# Recognizing the strands and loops of a DUF2158 protein

A phenylalanine on a β-strand, with a loop leucine close by, gave this binding site its aromatic centre. The target was a DUF2158 domain-containing protein from Paracoccaceae, and the design was a helical minibinder of 84 residues. All structures and binding effects described here were predicted by computation, and none was measured.

Target sequence: MKVELGSVVYLKSGGPLMTVEELGEHADARCAWFVDLAVQREWFALAALQPQDPPKAGVASPAKKVVK

Starting binder: SSSSDDDKALAKLVKEIAEEVTKAFLAKKAANGDDEEVDEDDIEEIGEMALDKFKKSGKIKNPKLIPVMVNAAVNNAIKIIEAQ

Predicted complex (target, then binder):
């Protein structure tokens, strides 16, 4: 369970799927993600990041439409 | 180019690919006479199409962004499909 360059992560508090683009000197990482079609980048503490579980086919699934 | 220009190019690419996979998916559903709601198998298929298109585009300098770009394109495609 390591956060490295290129790791796919999300905030432990919840949030979008992100990729680690840069590791900082203060136990932080610069992550990139999308809001709709716009790329966002921000620095987060490593302690706030959760690496995505390995073997999720299709990545963290987008919201699946639920049949009622 | 600067990161701002790169970011705009990535956003444009995500939009283009989302539209392409949406059109291909809807055409396939119409051809099969299938009007069922999008399920997890459909989402995976859309994601595979998007992944292939991103790789073939040659416009992604950092391949580690591909997973999040695929996710963004799939989410956008689902929004379009559900608005049909």
């Amino acid at each position: 369970m390591k956060v490295e360059l290129g790791s796919v992560v999300y905030l432990k508090s919840g949030g979008p799927l992100m990729t680690v683009e840069e590791l900082g000197e203060h136990a932080d990482a610069r992550c990139a993600w999308f809001v709709d079609l716009a790329v966002q980048r921000e620095w987060f503490a490593l302690a706030a990041l959760q690496p995505q579980d390995p073997p999720k086919a299709g990545v963290a699934s987008p919201a699946k439409k639920v049949v009622k | 180019s600067s990161s701002s220009d790169d970011d705009k190019a990535l956003a444009k690419l995500v939009k283009e690919i989302a539209e392409e996979v949406t059109k291909a998916f809807l055409a396939k559903k119409a051809a099969n006479g299938d009007d069922e709601e999008v399920d997890e198998d459909d989402i995976e298929e859309i994601g595979e199409m998007a992944l292939d298109k991103f790789k073939k585009s040659g416009k992604i300098k950092n391949p580690k962004l591909i997973p999040v770009m695929v996710n963004a394109a799939v989410n956008n495609a689902i929004k379009i499909i559900e608005a049909q």

The binder initially surrounded that phenylalanine, Phe34, with Val14 from helix 1 and Val68, Met69 and Ala72 from helix 3. Its Val14, Lys15 and Asn76 touched target Leu37. Salt bridges joined binder Asp7 to target Arg41 and binder Lys79 to target Asp36.

## Helix 1 and the flanking charges

The first candidate, K12A, scored level with the starting design and was set aside. Neither side chain kept steady contact with the target, and a lost contact between binder Asn71 and target Leu17 had no evident cost.

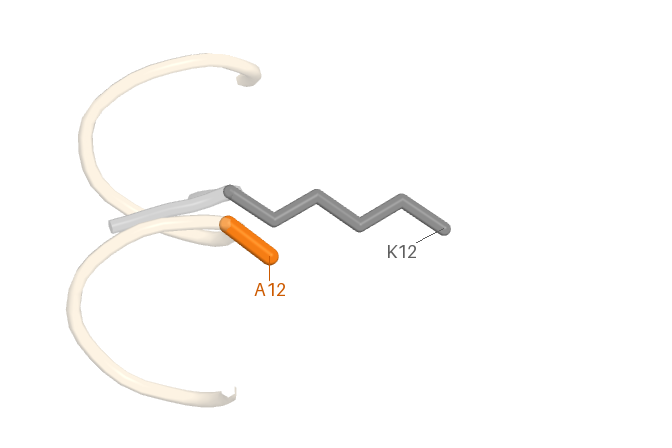
K12A is shown with the old side chain gray and the new one orange; target residues, blue in the close-ups, are too distant to appear here. Here and below, any dashes link polar atoms that lie close in one sampled model; a bond that most other predictions lack is treated as absent in the text.

A11R brought a predicted gain and became the current lead. The alanine in helix 1 had only grazed target Phe34 and Leu37, whereas arginine rested against Leu37. Its long aliphatic stem probably covered the leucine while leaving the charged tip in water.

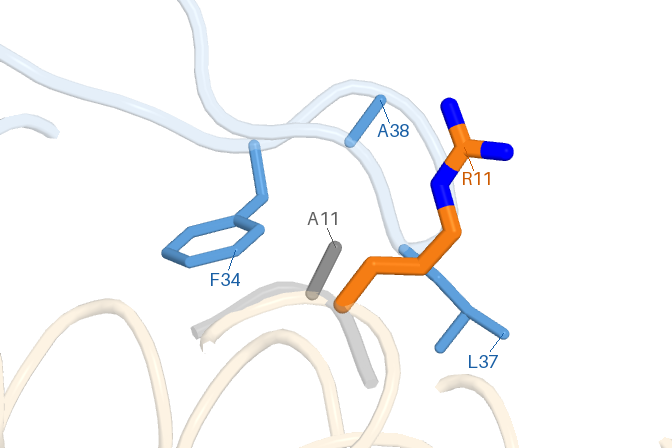
A11R is shown beside target Phe34, Leu37 and Ala38.

D6E made no appreciable difference and was not kept. The extra methylene preserved the charge, and neither acid formed a lasting contact with the target.

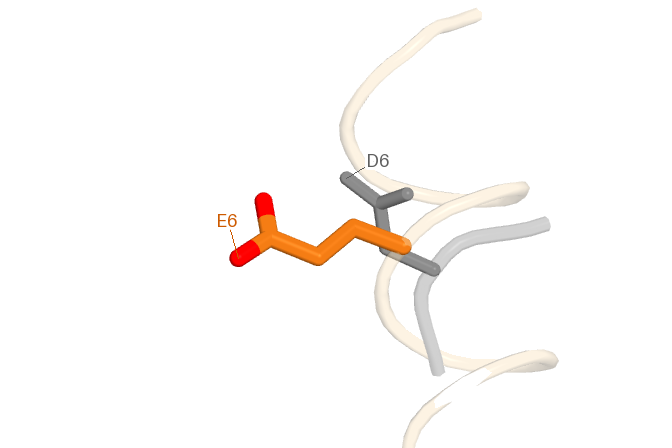
D6E is shown with no target residue near enough to draw.

D7S/L65K/K79L scored far below the current lead. The mutations removed the charges that had paired with target Arg41 and Asp36, and replaced a leucine lying against target Glu21. No reliable binding arrangement emerged. Losing both salt bridges was a plausible cause, but the three effects could not be separated.

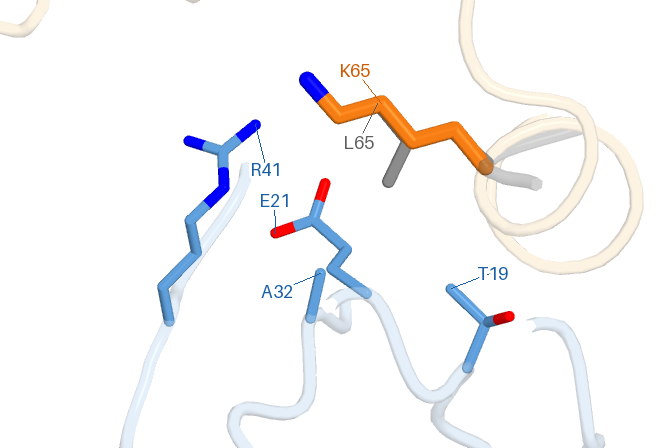
L65K is overlaid on the earlier pose near target Thr19, Glu21, Ala32 and Arg41.

## Helix 3 beside target Leu5 and Gly6

K64F scored above the current lead and was carried forward with Arg11. Like the lysine before it, Phe64 lay against target Leu5 and Gly6 and made a backbone hydrogen bond to target Thr19, although the binder shifted. With the same partners in place, the ring presumably suited this nonpolar patch better than a flexible, charged chain.

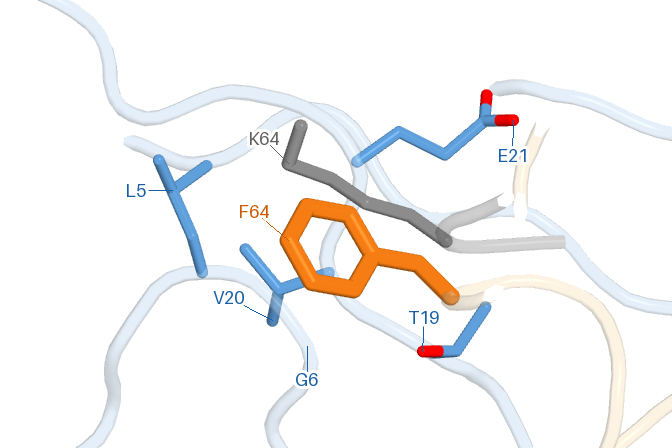
K64F is shown with target Leu5, Gly6 and Thr19.

## Around target Leu37, Glu21 and Thr19

R11D/N62S/M69I gave a predicted loss. Asp11 exchanged the contact with target Leu37 for packing on Ala38 and a hydrogen bond to the Val39 backbone. Ser62, in a binder loop, lost the asparagine's hydrogen bond to target Glu21, while Ile69 stayed on target Phe34. The binder moved, bringing its Leu10 onto Phe34 and its Ala18 onto Leu37, but these additions evidently did not compensate.

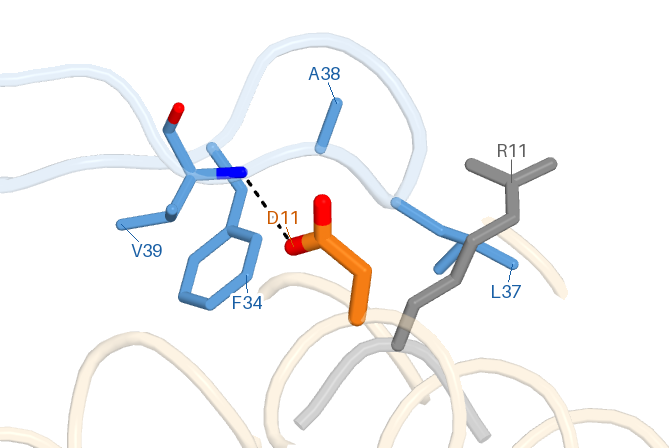
R11D is shown with target Phe34, Leu37, Ala38 and Val39.

R11L alone produced a large predicted loss. Leucine touched target Phe34, Leu37, Ala38 and Val39, and binder Leu10 also reached Phe34. However, binder Val14 and Asn76 both lost their hold on Leu37. The branched side chain may have improved its own packing at the expense of theirs.

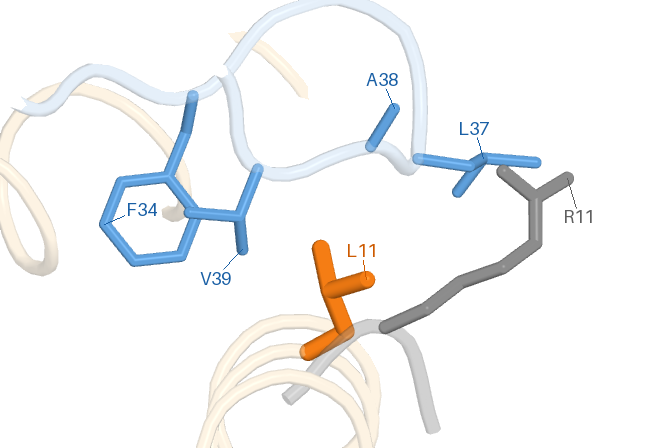
R11L is shown beside target Phe34, Leu37, Ala38 and Val39.

N62W/L65R/P67S fell far below the current lead. Binder Asn62 had hydrogen-bonded to target Glu21, Leu65 had leaned on the same glutamate, and Pro67 had met target Val8. The new complex could not be modelled with confidence, so any pairing of the added arginine with Glu21 remained conjecture.

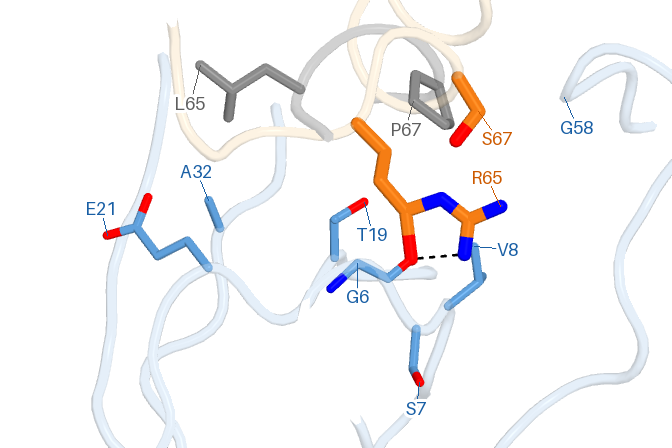
L65R and P67S are shown with target residues including Val8, Thr19 and Glu21.

For R11S/E40V/V68A, the predicted loss was also large. Ser11 hydrogen-bonded to the backbone of target Leu37 in place of arginine's packing, and position 40 in helix 2 remained without a steady partner. Ala68 kept target Phe34 and made a backbone hydrogen bond to Thr19, but lacked valine's packing on Met18 and Thr19. The binder shifted, breaking the hydrogen bonds from its Asn62 and Phe64. An underfilled centre may have contributed.

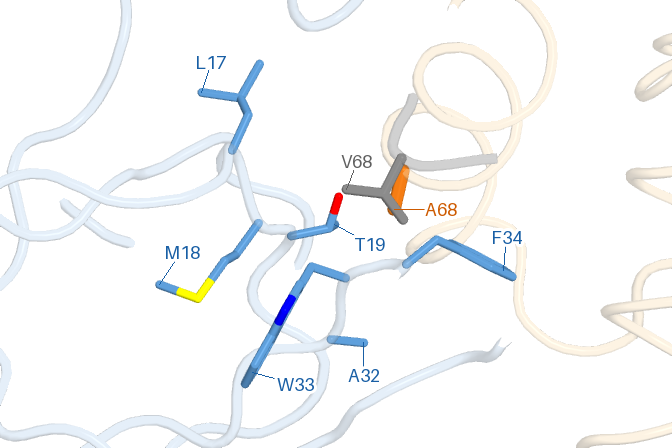
V68A is shown among target Leu17, Met18, Thr19 and Phe34.

## The strand bearing target Val39 and Arg41

D6E/D7R/E36L yielded a predicted gain, and all three mutations entered the current lead. Arg7 retained the packing on target Val39 and added a hydrogen bond to its backbone, while Glu6 took over the salt bridge to target Arg41. Leu36, in a binder loop, found no steady partner. Because D6E alone had been neutral, the glutamate may have become useful only once Asp7 was gone.

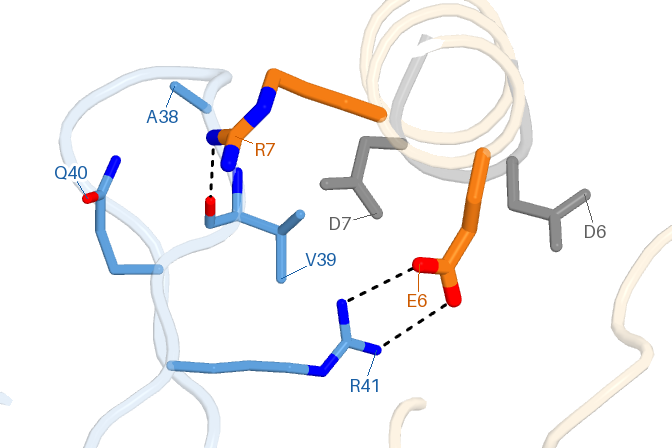
D7R and D6E are shown along target Ala38, Val39, Gln40 and Arg41.

## The face of helix 3

L65I/A72V/E82K scored far below the current lead. Binder Leu65 had by then only brushed the target, Glu82 had made no steady contact, and Ala72 had sat against target Phe34. Valine might have crowded that ring, and two new β-branched residues might have strained the helix, but there was no dependable structure to confirm either idea.

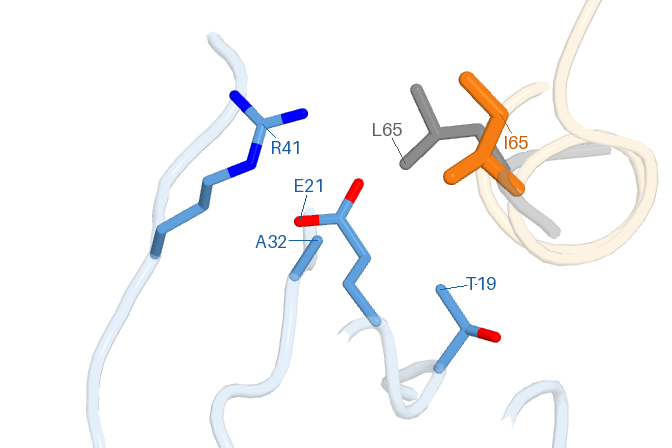
L65I is overlaid on the earlier pose beside target Thr19, Glu21, Ala32 and Arg41.

R11E/F64E/N76Q led to a large predicted loss. Glu11 spread across target Leu37, Ala38 and Val39, hydrogen-bonding to the Val39 backbone, and Gln76 stayed on Leu37. Glu64 kept target Gly6 and Thr19 but let go of Leu5. As the binder shifted, its Leu10 left target Val39 and its Glu37 left target Lys68. A carboxylate beside the nonpolar Leu5 patch was one likely liability.

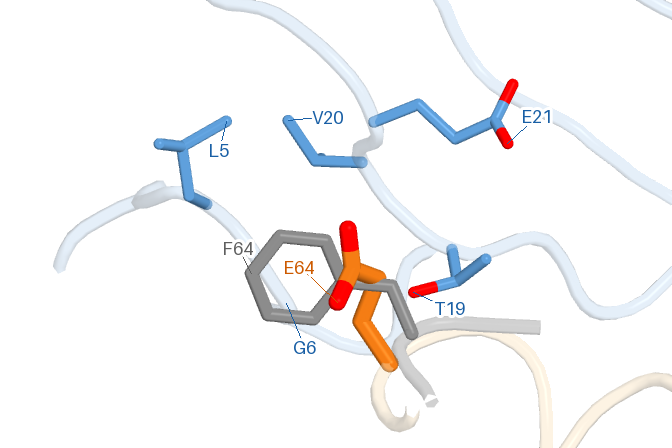
F64E is shown with target Leu5, Gly6, Thr19 and Glu21.

## Binder positions 6 and 7 and the central patch

R7D/N32A/D34E scored below the current lead. Asp7 still touched target Val39 and reclaimed target Arg41, but the hydrogen bond to Val39 and the salt bridge from binder Glu6 both disappeared. Binder positions 32 and 34 had no steady contacts before or after. The result fitted the idea that neighbouring acids competed for one arginine.

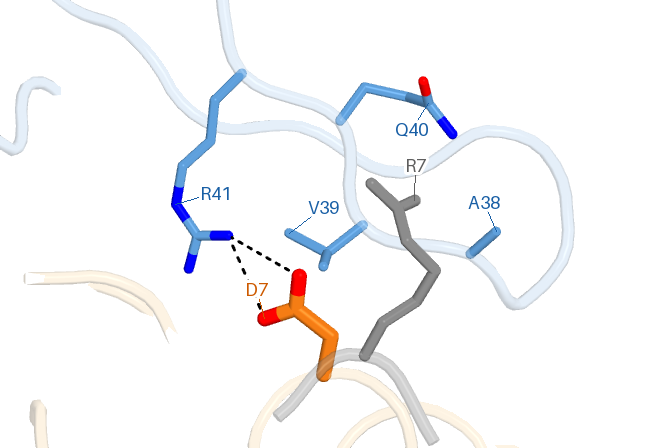
R7D is shown along target Ala38, Val39, Gln40 and Arg41.

With R7L came a predicted loss. Leucine preserved the packing on target Val39, but its side chain could not donate a hydrogen bond to that backbone, suggesting that arginine's polar tip mattered. Binder Glu37 also parted from target Lys68.

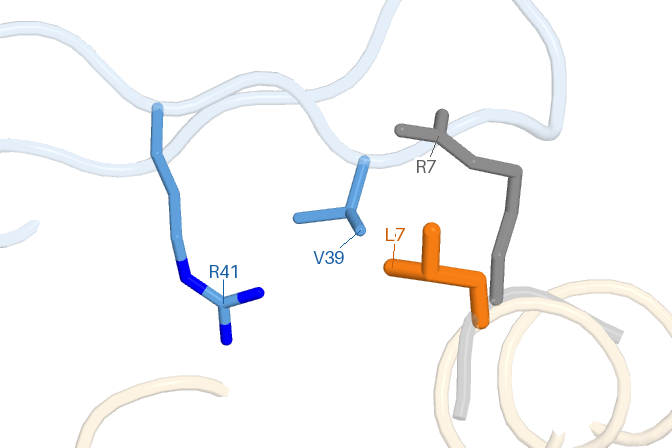
R7L is shown near target Val39 and Arg41, with the old binder overlaid on the new pose.

K15R/E40N/V68E landed far below the current lead. Binder Lys15 had touched target Leu37, Glu40 had lacked a steady partner, and Val68 had nestled against target Met18, Thr19 and Phe34. The candidate could not be placed reliably. The cost of burying a charge at position 68 seemed the likeliest cause, though that mutation was not tested alone.

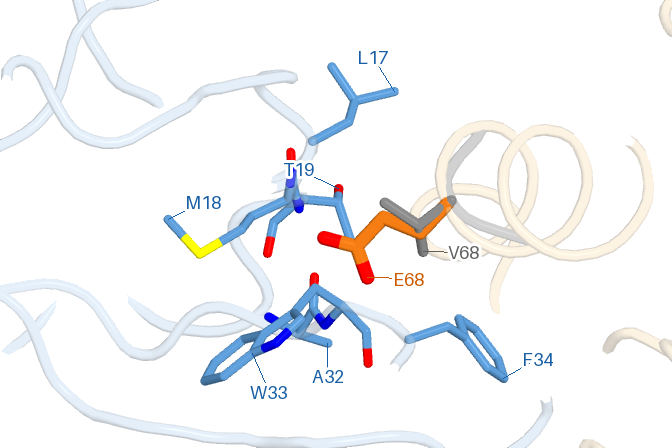
V68E is overlaid on the earlier pose among target Met18, Thr19 and Phe34.

E6P resulted in a predicted loss. Proline gave up the salt bridge to target Arg41 and made no steady contact in return, and binder Glu37 again left target Lys68. This supported a role for the salt bridge, although proline could also have altered the start of helix 1.

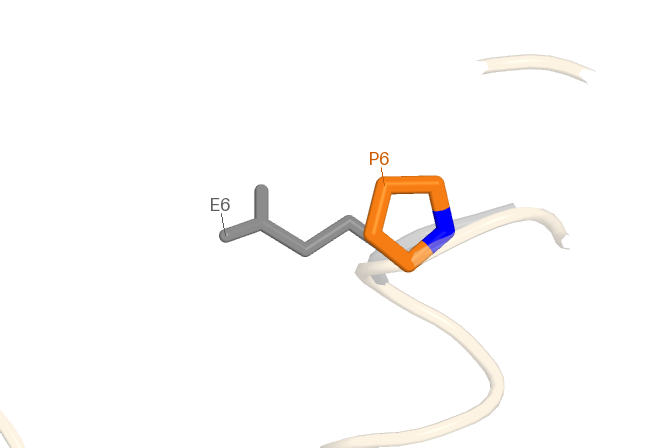
E6P is shown with the old binder overlaid on the new pose and no target residue close enough to draw.

## Binder positions 64 and 68 along target Thr19

F64L scored about even with the current lead, which kept its phenylalanine. Leucine maintained the contact with target Gly6 and the backbone hydrogen bond to Thr19, but not the contact with Leu5. Nonpolar character therefore seemed to matter more than aromaticity. The contact between binder Glu37 and target Lys68 vanished here too, making it a weak explanation for the earlier losses.

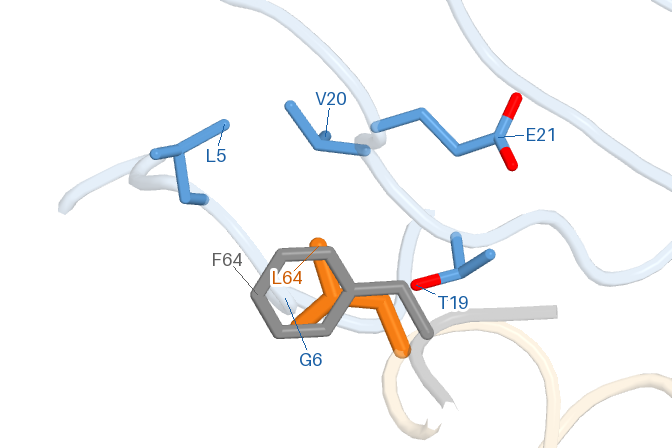
F64L is shown with target Leu5, Gly6 and Thr19.

V68H caused a large predicted loss. Replacing the valine that had fitted against target Met18, Thr19 and Phe34 was enough to leave the binder without a trustworthy placement. Histidine was probably too bulky and too polar for that space.

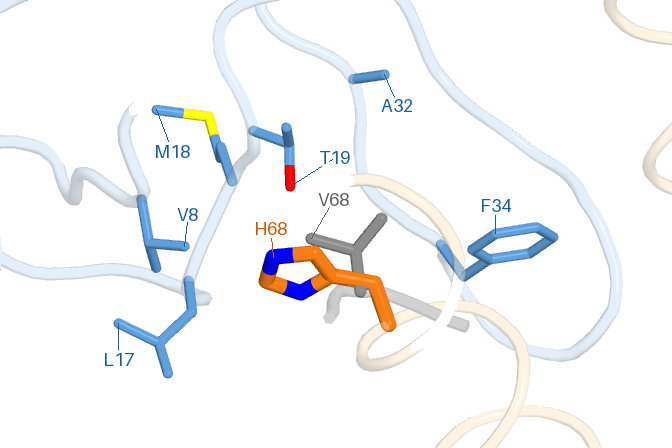
V68H is shown among target Val8, Leu17, Met18, Thr19, Ala32 and Phe34.

## The interface as a whole

The best design carried D6E/D7R/A11R/E36L/K64F. It scored far above the starting binder, and its interface was predicted with confidence.

Final binder: SSSSDERKALRKLVKEIAEEVTKAFLAKKAANGDDLEVDEDDIEEIGEMALDKFKKSGKIKNPFLIPVMVNAAVNNAIKIIEAQ

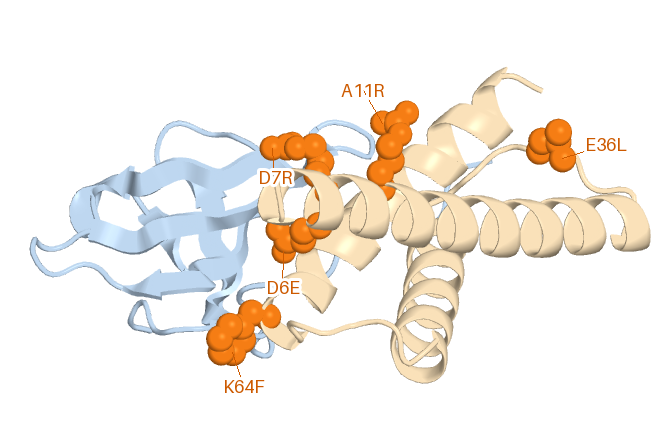
The final complex is shown with the target pale blue, the binder pale orange and the side chains that differ from the start as orange spheres.

The predictions favored a nonpolar centre, with binder Val14, Val68, Met69 and Ala72 around target Phe34. Position 68 appeared to need a compact hydrophobic side chain: histidine fared badly alone, as did alanine and glutamate alongside other mutations. At binder position 64, phenylalanine outscored lysine, and leucine served about as well as phenylalanine.

Along helix 1, the predictions favored Glu6 paired with target Arg41, Arg7 bonded to the backbone of target Val39, and Arg11 lying on target Leu37. The best design also retained polar links from binder Asn62 to target Glu21 and from Lys79 to target Asp36, though neither was tested alone. The changes to avoid, by these predictions, were leucine at binder position 7 or 11, proline at 6, and probably charge at 64 or 68. Extra contacts for one side chain were no guarantee of a predicted gain when the packing around target Leu37 was disturbed.